# Interface chemistry of a minibinder for a bacterial lipocalin-like protein

A surface that mixes aromatic rings and prolines with acidic and basic side chains poses a double problem: a binder must cover the nonpolar groups without depriving the neighbouring charges of water or a partner. Such a site, made largely of loops and a short helical stretch, was examined on a bacterial lipocalin-like domain-containing protein, using a helical minibinder of 93 residues.

Target sequence: MNQASIQGSWTHSFEEDQGDVQVYRPTHSFAFPPARGRDTLEFGEGGELIKQVPGPDDRPRSLRGNWTALGMNRFRLEGTMDAPGQVIEVVEQTTSVLKIRKI

Starting binder sequence: GESYDVEALSADELLRLAEKHGLDAAEIERAFYRNYPSPSMYDDNDFKYFVLFRIILILGYRDELMAARDSSSLSGAEVFRRFARRVLRRLLR

A model of the two together, with the target as the first chain:
């Protein structure tokens, strides 16, 4: 239970965003509407973080970084976010949704 | 005709449909433009799909959409397009 993990591949469902909460859905088990591109966050078992972003020529670009659990549903993300050492709070997580807030 | 393609509906028709189901059209437009701040980043169909997804969610069709994805080898976008056509057929007849 305490190991309920954000591990996996999560793609931004920006249509569902509300306020400062960003909504992600599982990359390969959700039928995303057509869009010009979406960010994807992959949380690996060894603390590897891969962020894919749309490129200028519609080719995705990968940014590599790390993630660290801080407890209390908080995680530090390194190397892939605009702010160095960005902390996120997981507002909700199930098998079908990951909702996060930047703090 | 008998086609219920999302792209065949106008943005205004979709916004009116959204309002019928309790969504706020002004909020939808603000949210869309926050994600697409420049006109060069989108076209009318991007907006139409955005609106329809909000309708699908407020109607509680998310689980049905996920089931359609799980049972198909098609791309997520193609599954969504076919699902959207079914939803529009239900709502517009």
């Amino acid at each position: 239970m305490n190991q309920a993990s954000i591990q996996g591949s999560w793609t931004h469902s920006f249509e569902e965003d509300q306020g400062d909460v960003q909504v992600y859905r599982p990359t390969h088990s959700f039928a995303f509407p057509p869009a010009r591109g979406r960010d994807t966050l992959e949380f690996g078992e060894g603390g590897e973080l891969i962020k894919q972003v749309p490129g200028p020529d519609d080719r995705p670009r990968s940014l590599r970084g790390n993630w660290t659990a801080l407890g209390m549903n908080r995680f530090r993300l390194e190397g892939t976010m605009d702010a160095p050492g960005q902390v996120i709070e997981v507002v909700e997580q199930t098998t079908s949704v990951l909702k996060i807030r930047k703090i | 005709g008998e086609s219920y393609d999302v792209e065949a509906l106008s943005a205004d028709e979709l916004l009116r449909l959204a309002e019928k189901h309790g969504l706020d059209a002004a909020e939808i437009e603000r949210a869309f433009y926050r994600n697409y701040p420049s006109p060069s980043m989108y076209d009318d169909n991007d907006f139409k799909y955005f609106v329809l997804f909000r309708i699908i969610l407020i109607l509680g069709y998310r689980d049905e959409l996920m089931a359609a994805r799980d049972s198909s080898s098609l791309s997520g976008a193609e599954v969504f397009r076919r699902f959207a056509r079914r939803v529009l057929r239900r709502l517009l007849r």

All structures and binding outcomes were computed predictions, and none was measured. In each round, mutations were applied to the baseline, meaning the best design up to that point, and were carried forward only if predicted binding improved.

## Round 1. N35H and R62H

When N35H and R62H were introduced into the starting design, predicted binding improved. Binder R62, in helix 4, had placed its positive charge near target R25, whereas the largely neutral histidine only grazed target R25, F30 and S96. Position 35, in helix 2, stayed against target F14, and binder M66 gained contact with target S29. Relief of charge repulsion was a plausible cause, although neither mutation was tested alone. Both were carried forward.

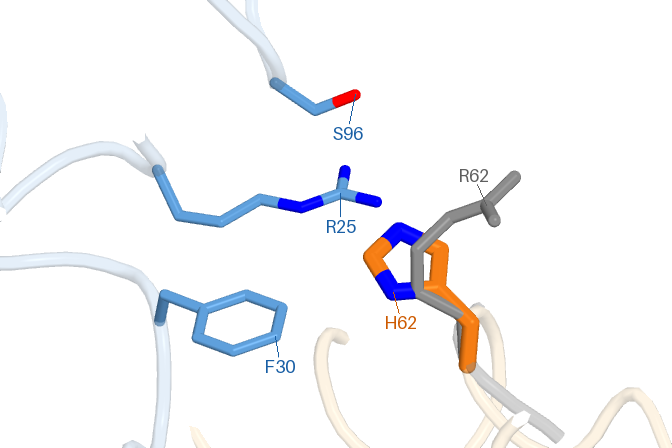
R62H near target R25, F30 and S96, with the old side chain in gray, the new one in orange and target residues in blue. Throughout, dashed lines are the polar contacts of just the one model drawn; some don't hold up in repeat predictions, and the text doesn't count them.

## Round 2. F53H

With F53H, the binder was predicted to hold the target far less firmly. The phenylalanine, in helix 3, had rested against target E15, E16, F30 and P33, bridging the helical stretch and the loop. The variant could not be placed reliably on the target, so its contacts were unknown. A smaller, more polar ring was probably a poor substitute between these surfaces. F53 was retained.

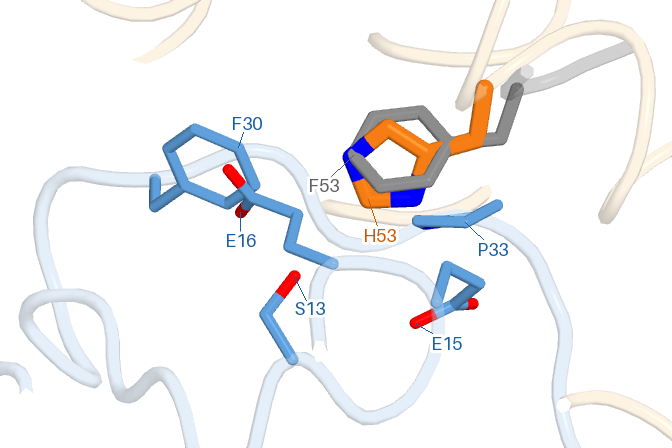
F53H with target S13, E15, E16, F30 and P33.

## Round 3. F80M

Against the baseline, F80M likely tied on predicted binding. In helix 5, the phenylalanine had covered target A31, F32 and P33, while methionine met P34 and the binder shifted position. Binder F53 exchanged target E15 and F30 for P34, which binder Y49 released. Binder R54 settled against target E15, and binder E27 formed a hydrogen bond to the backbone of target G19. The gains may have offset the losses, and the baseline stood.

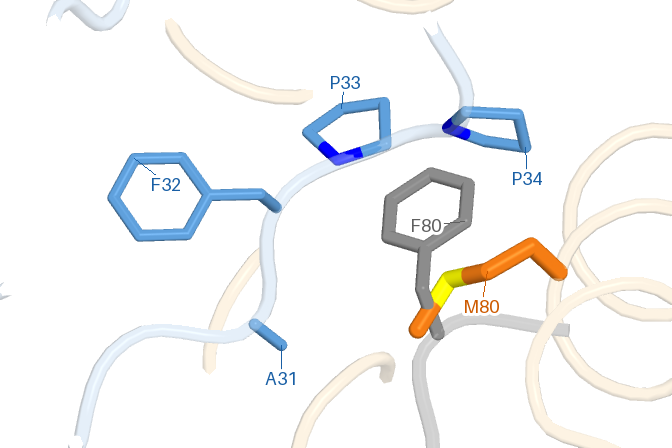
F80M beside target A31, F32, P33 and P34.

## Round 4. H62W and G76I

The pair H62W and G76I compared far worse with the baseline in computed binding. Tryptophan made fuller contact with target F30 than histidine had. In helix 5, G76 had brushed target A31 and F32, and isoleucine brushed only F32. Binder M66 gained target A31, but binder Y49, R69 and V79 lost target P34, F30 and A31, respectively. Added bulk at either position may have disturbed the fit along the loop. Neither mutation was kept.

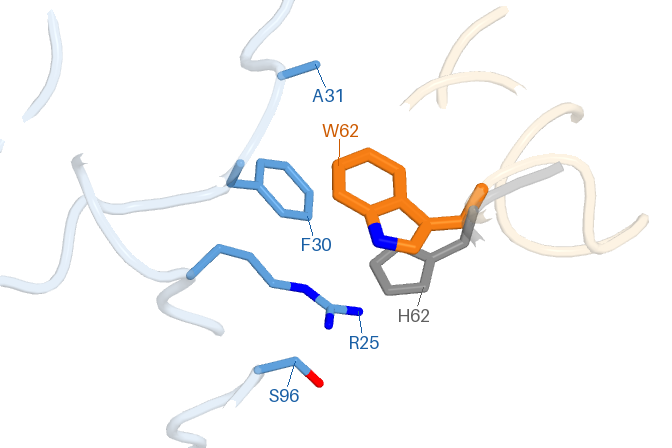
H62W with target R25, F30, A31 and S96.

## Round 5. H35Y and M66R

When H35Y and M66R were introduced, predicted binding was essentially unchanged. Tyrosine lay against target F14, as histidine had. In helix 4, methionine had contacted target S29 and F30, but arginine found no lasting partner. Either the methionine contacts mattered little or the tyrosine compensated for their loss. The pair was not adopted.

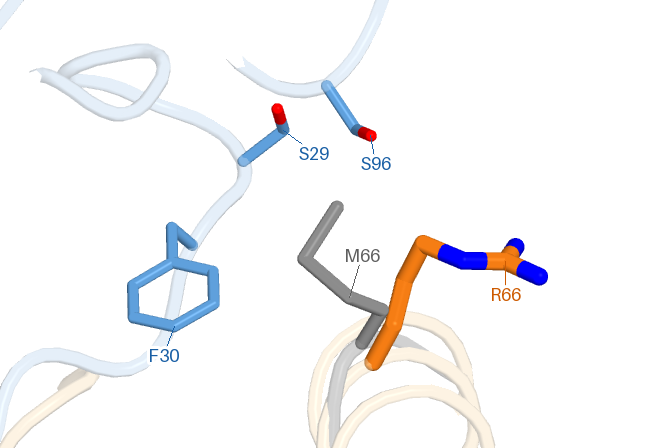
M66R near target S29, F30 and S96.

## Round 6. F50K

With F50K, the modelled binder held the target less firmly. Lysine still reached target F14 and E15 from helix 3, as phenylalanine had. However, the salt bridges from binder D43 and D46 to target R36 disappeared, as did the contact of binder Y49 with target P34. A flexible cation probably covered target F14 less well than a ring and may have upset the nearby charge pairing. F50 was retained.

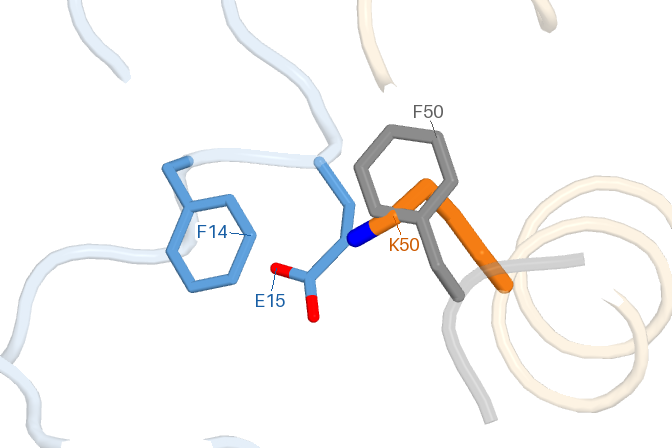
F50K beside target F14 and E15.

## Round 7. Y61L and D70A

Against the baseline, Y61L with D70A likely won on predicted binding. Both positions lay in helix 4. Neither tyrosine nor leucine at 61 engaged the target steadily, and alanine gave up the marginal contact of binder D70 with target S29, so the contacts did not explain the gain. Leucine and alanine both favor helices, which could have helped indirectly. Both mutations entered the baseline.

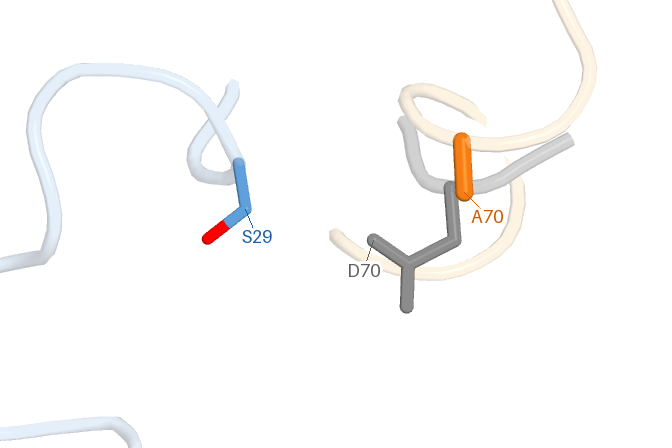
D70A near target S29.

## Round 8. R69K and R85Q

The variant carrying R69K and R85Q was computed to bind about as well as the baseline. In helix 4, R69 had stretched across target S29, F30 and A31, of which lysine kept only A31. Position 85, in helix 5, had no persistent contact before or after. The wider reach of R69 appeared dispensable, and the baseline was left as it was.

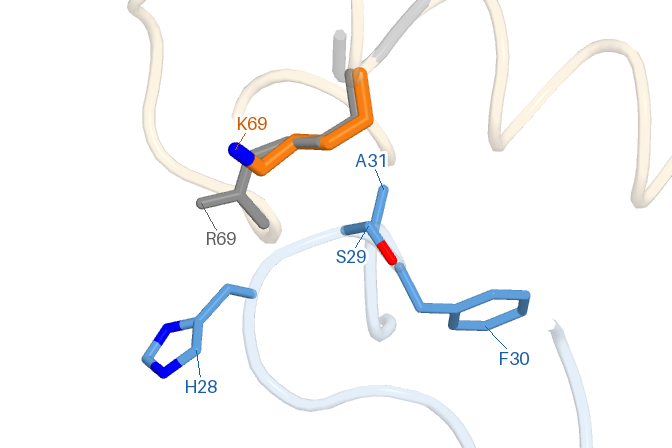
R69K with target H28, S29, F30 and A31.

## Round 9. Y36L and F53I

When Y36L and F53I were introduced, predicted binding weakened. Binder Y36, in a loop, had leaned on target F14, and leucine did not sustain that contact. Isoleucine at 53 kept target E15, F30 and P33 but lost E16, while binder A77 gained target P34. Each mutation replaced a flat ring with a smaller branched group, so reduced coverage at either site could have been responsible. Both were discarded.

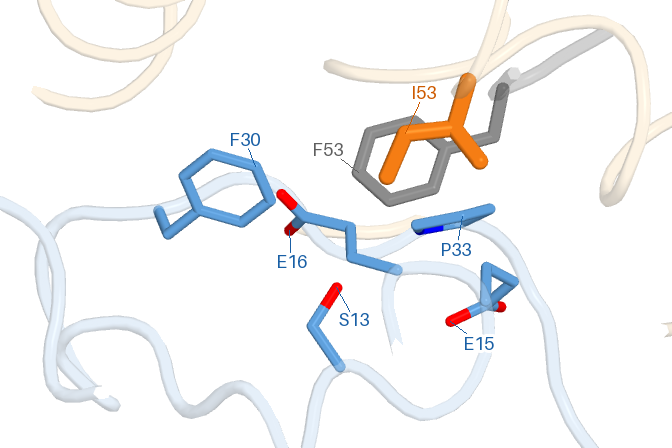
F53I with target S13, E15, E16, F30 and P33.

## Round 10. R69A

With R69A, the binder was expected to hold the target about as firmly as before. Alanine only skimmed target S29 and A31 and no longer reached F30. Binder L65 lost target F30 and binder M66 lost target S29, while binder F80 gained target P34. This single mutation suggested that the long side chain at 69 contributed little overall, despite its contacts. The baseline kept R69.

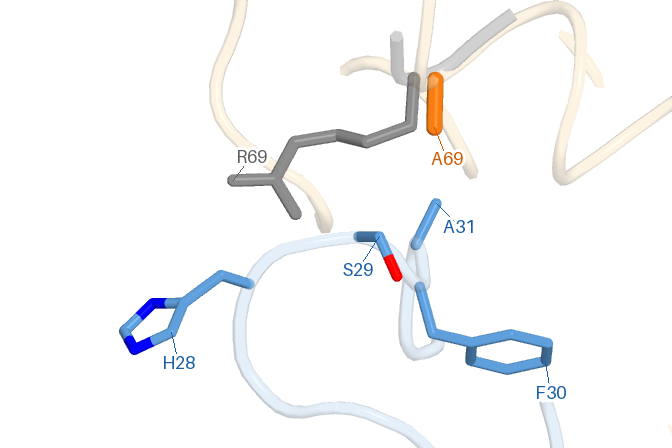
R69A beside target H28, S29, F30 and A31.

## Round 11. L57N and R69F

Against the baseline, L57N with R69F likely lost on predicted binding. In helix 3, L57 had rested on target E16, which asparagine scarcely reached. Phenylalanine at 69 preserved the contacts with target S29, F30 and A31, although binder L65 and M66 lost the same partners as in round 10. The earlier tolerance at 69 made the shorter, polar residue at 57 the likelier cause, but this was not isolated. Neither mutation was kept.

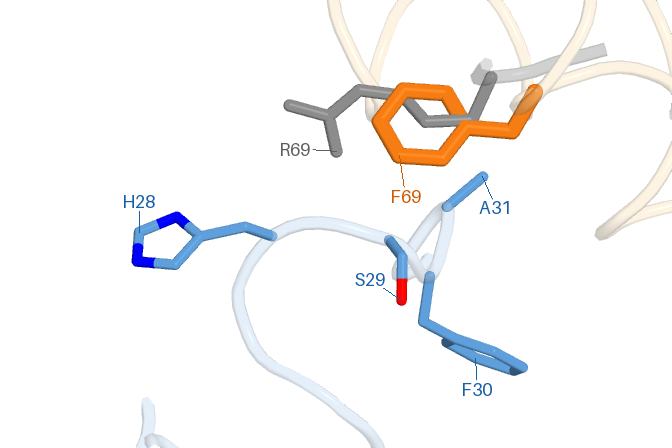
R69F near target H28, S29, F30 and A31.

## Round 12. H35I and F50V

The combination of H35I and F50V fell below the baseline in computed binding. Isoleucine at 35 kept target F14 and added E15, and binder R34 gained a hydrogen bond to the backbone of target D17. Valine at 50, however, retained only target E15, and binder Y36 also lost target F14. Removing aromatic cover from that ring may have outweighed the gains. The pair was rejected.

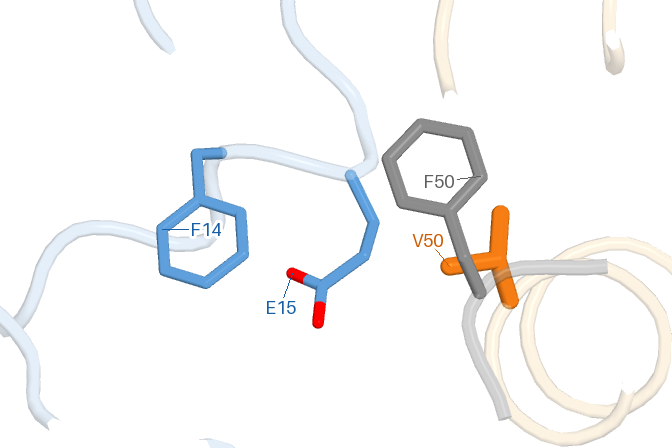
F50V with target F14 and E15.

## Round 13. H35M and G76F

When H35M and G76F were introduced, predicted binding was greatly weakened. Binder H35 had contacted target F14, and binder G76 had sat just within reach of target A31 and F32. No dependable model of the new complex emerged. As in round 4, a large loss accompanied replacement of the glycine, suggesting little room there, although both rounds included another mutation. The baseline was unchanged.

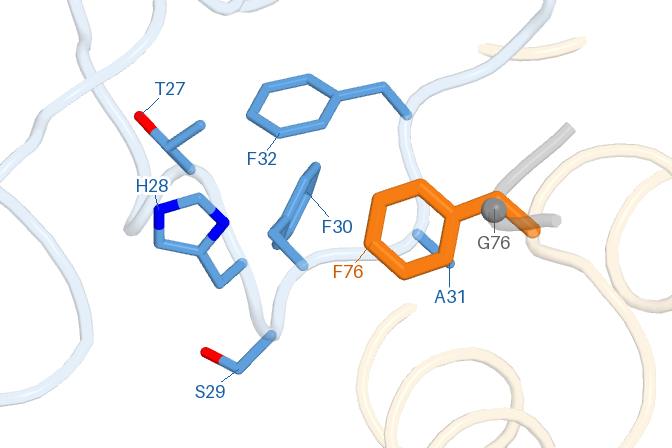
G76F beside the target segment from T27 to F32.

## Round 14. F80W and R81M

With F80W and R81M, the modelled binder held the target about as firmly as the baseline did. Tryptophan kept target A31, F32 and P33 and extended to P34. Next to it in helix 5, methionine made fuller contact with target P34 than arginine had. Meanwhile, binder F53 lost target E16 and binder L65 lost target F30, which may have cancelled any benefit. Neither mutation was carried forward.

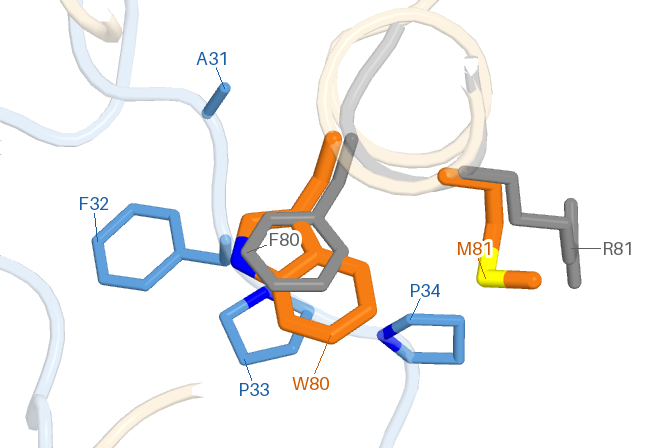
F80W and R81M with target A31, F32, P33 and P34.

## Round 15. Y36R

Against the baseline, Y36R likely lost by a wide margin on predicted binding. The new arginine still touched target F14. Binder L65 lost target F30 and binder M66 lost target S29 and S96, while binder F80 gained target P34. Similar changes had been tolerated in round 10, so they explained little. More plausibly, the penalty came from removing an aromatic ring and bringing a positive charge near the target's own R36. The tyrosine was retained.

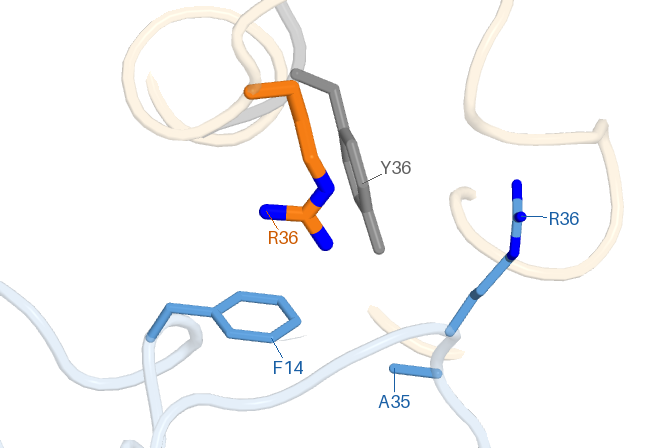
Binder mutation Y36R near target F14, A35 and R36.

## Round 16. H35V

H35V was roughly equivalent to the baseline in computed binding. Valine took over the histidine's contact with target F14, while binder Y49 gained target P33 and binder F53 lost target E16. Position 35 therefore seemed to need neither a ring nor a hydrogen-bonding side chain. H35 remained in the baseline.

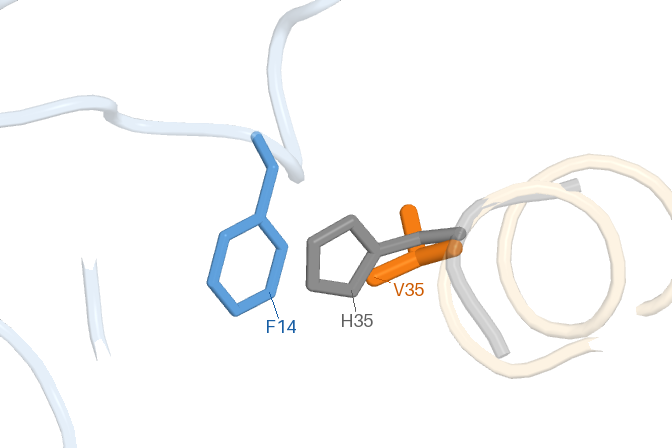
H35V beside target F14.

## Round 17. H62L

When H62L was introduced, predicted binding improved. Histidine had made only glancing contact with target R25 and F30, whereas leucine settled onto F30. Binder D46 gained close contact with target R36 and a hydrogen bond to its backbone, and binder R69 bonded to the backbone of target H28. Binder L65 lost target F30, and binder M66 lost target S29 and S96. A medium-sized nonpolar side chain probably suited target F30 without repelling R25. The mutation was kept.

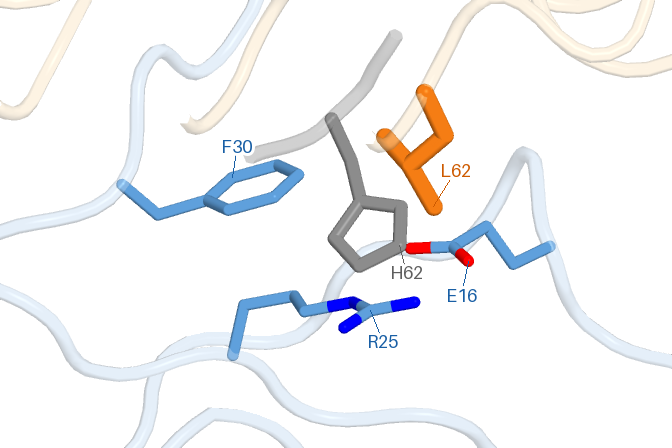
H62L with target E16, R25 and F30.

## The best design

The design from round 17 was the best overall and was predicted to bind far better than the start, with a confidently modelled interface. It differed from the starting binder by N35H, Y61L, R62L and D70A.

Final binder sequence: GESYDVEALSADELLRLAEKHGLDAAEIERAFYRHYPSPSMYDDNDFKYFVLFRIILILGLLDELMAARASSSLSGAEVFRRFARRVLRRLLR

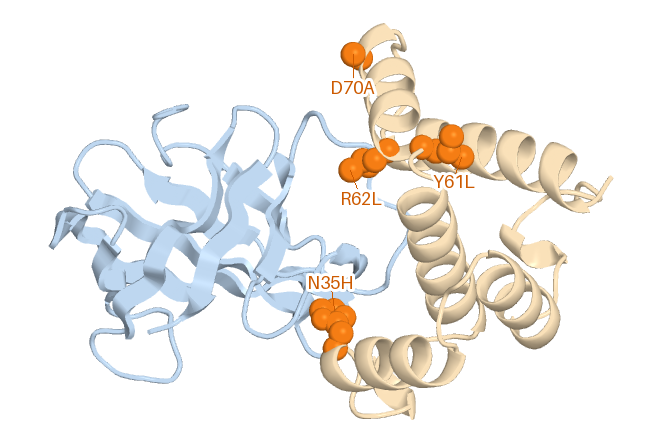
The whole final complex, with the target in pale blue, the binder in pale orange and side chains that differ from the start as orange spheres.

## What the target wants from a binder

The predictions favored an aromatic core, with binder Y36 and F50 around target F14, and binder F53 spanning target E15, E16, F30 and P33. Every variant with a charged, polar or smaller aliphatic replacement at these positions fared worse. Around this core, binder Y36 and D46 formed hydrogen bonds to the backbone of target R36, and binder R54 to that of target E15.

Along the target loop from F30 to P34, the predictions favored close nonpolar contact. Leucine served best among the residues tried at binder position 62, while position 80 accepted phenylalanine, methionine or, alongside R81M, tryptophan. Binder positions 35 and 69 tolerated varied side chains. The clearest changes to avoid were histidine at 53 and positive charge at 36 or 50. Paired mutations argued, less directly, against positive charge or great bulk at 62, a short polar residue at 57, and a large side chain in place of binder G76.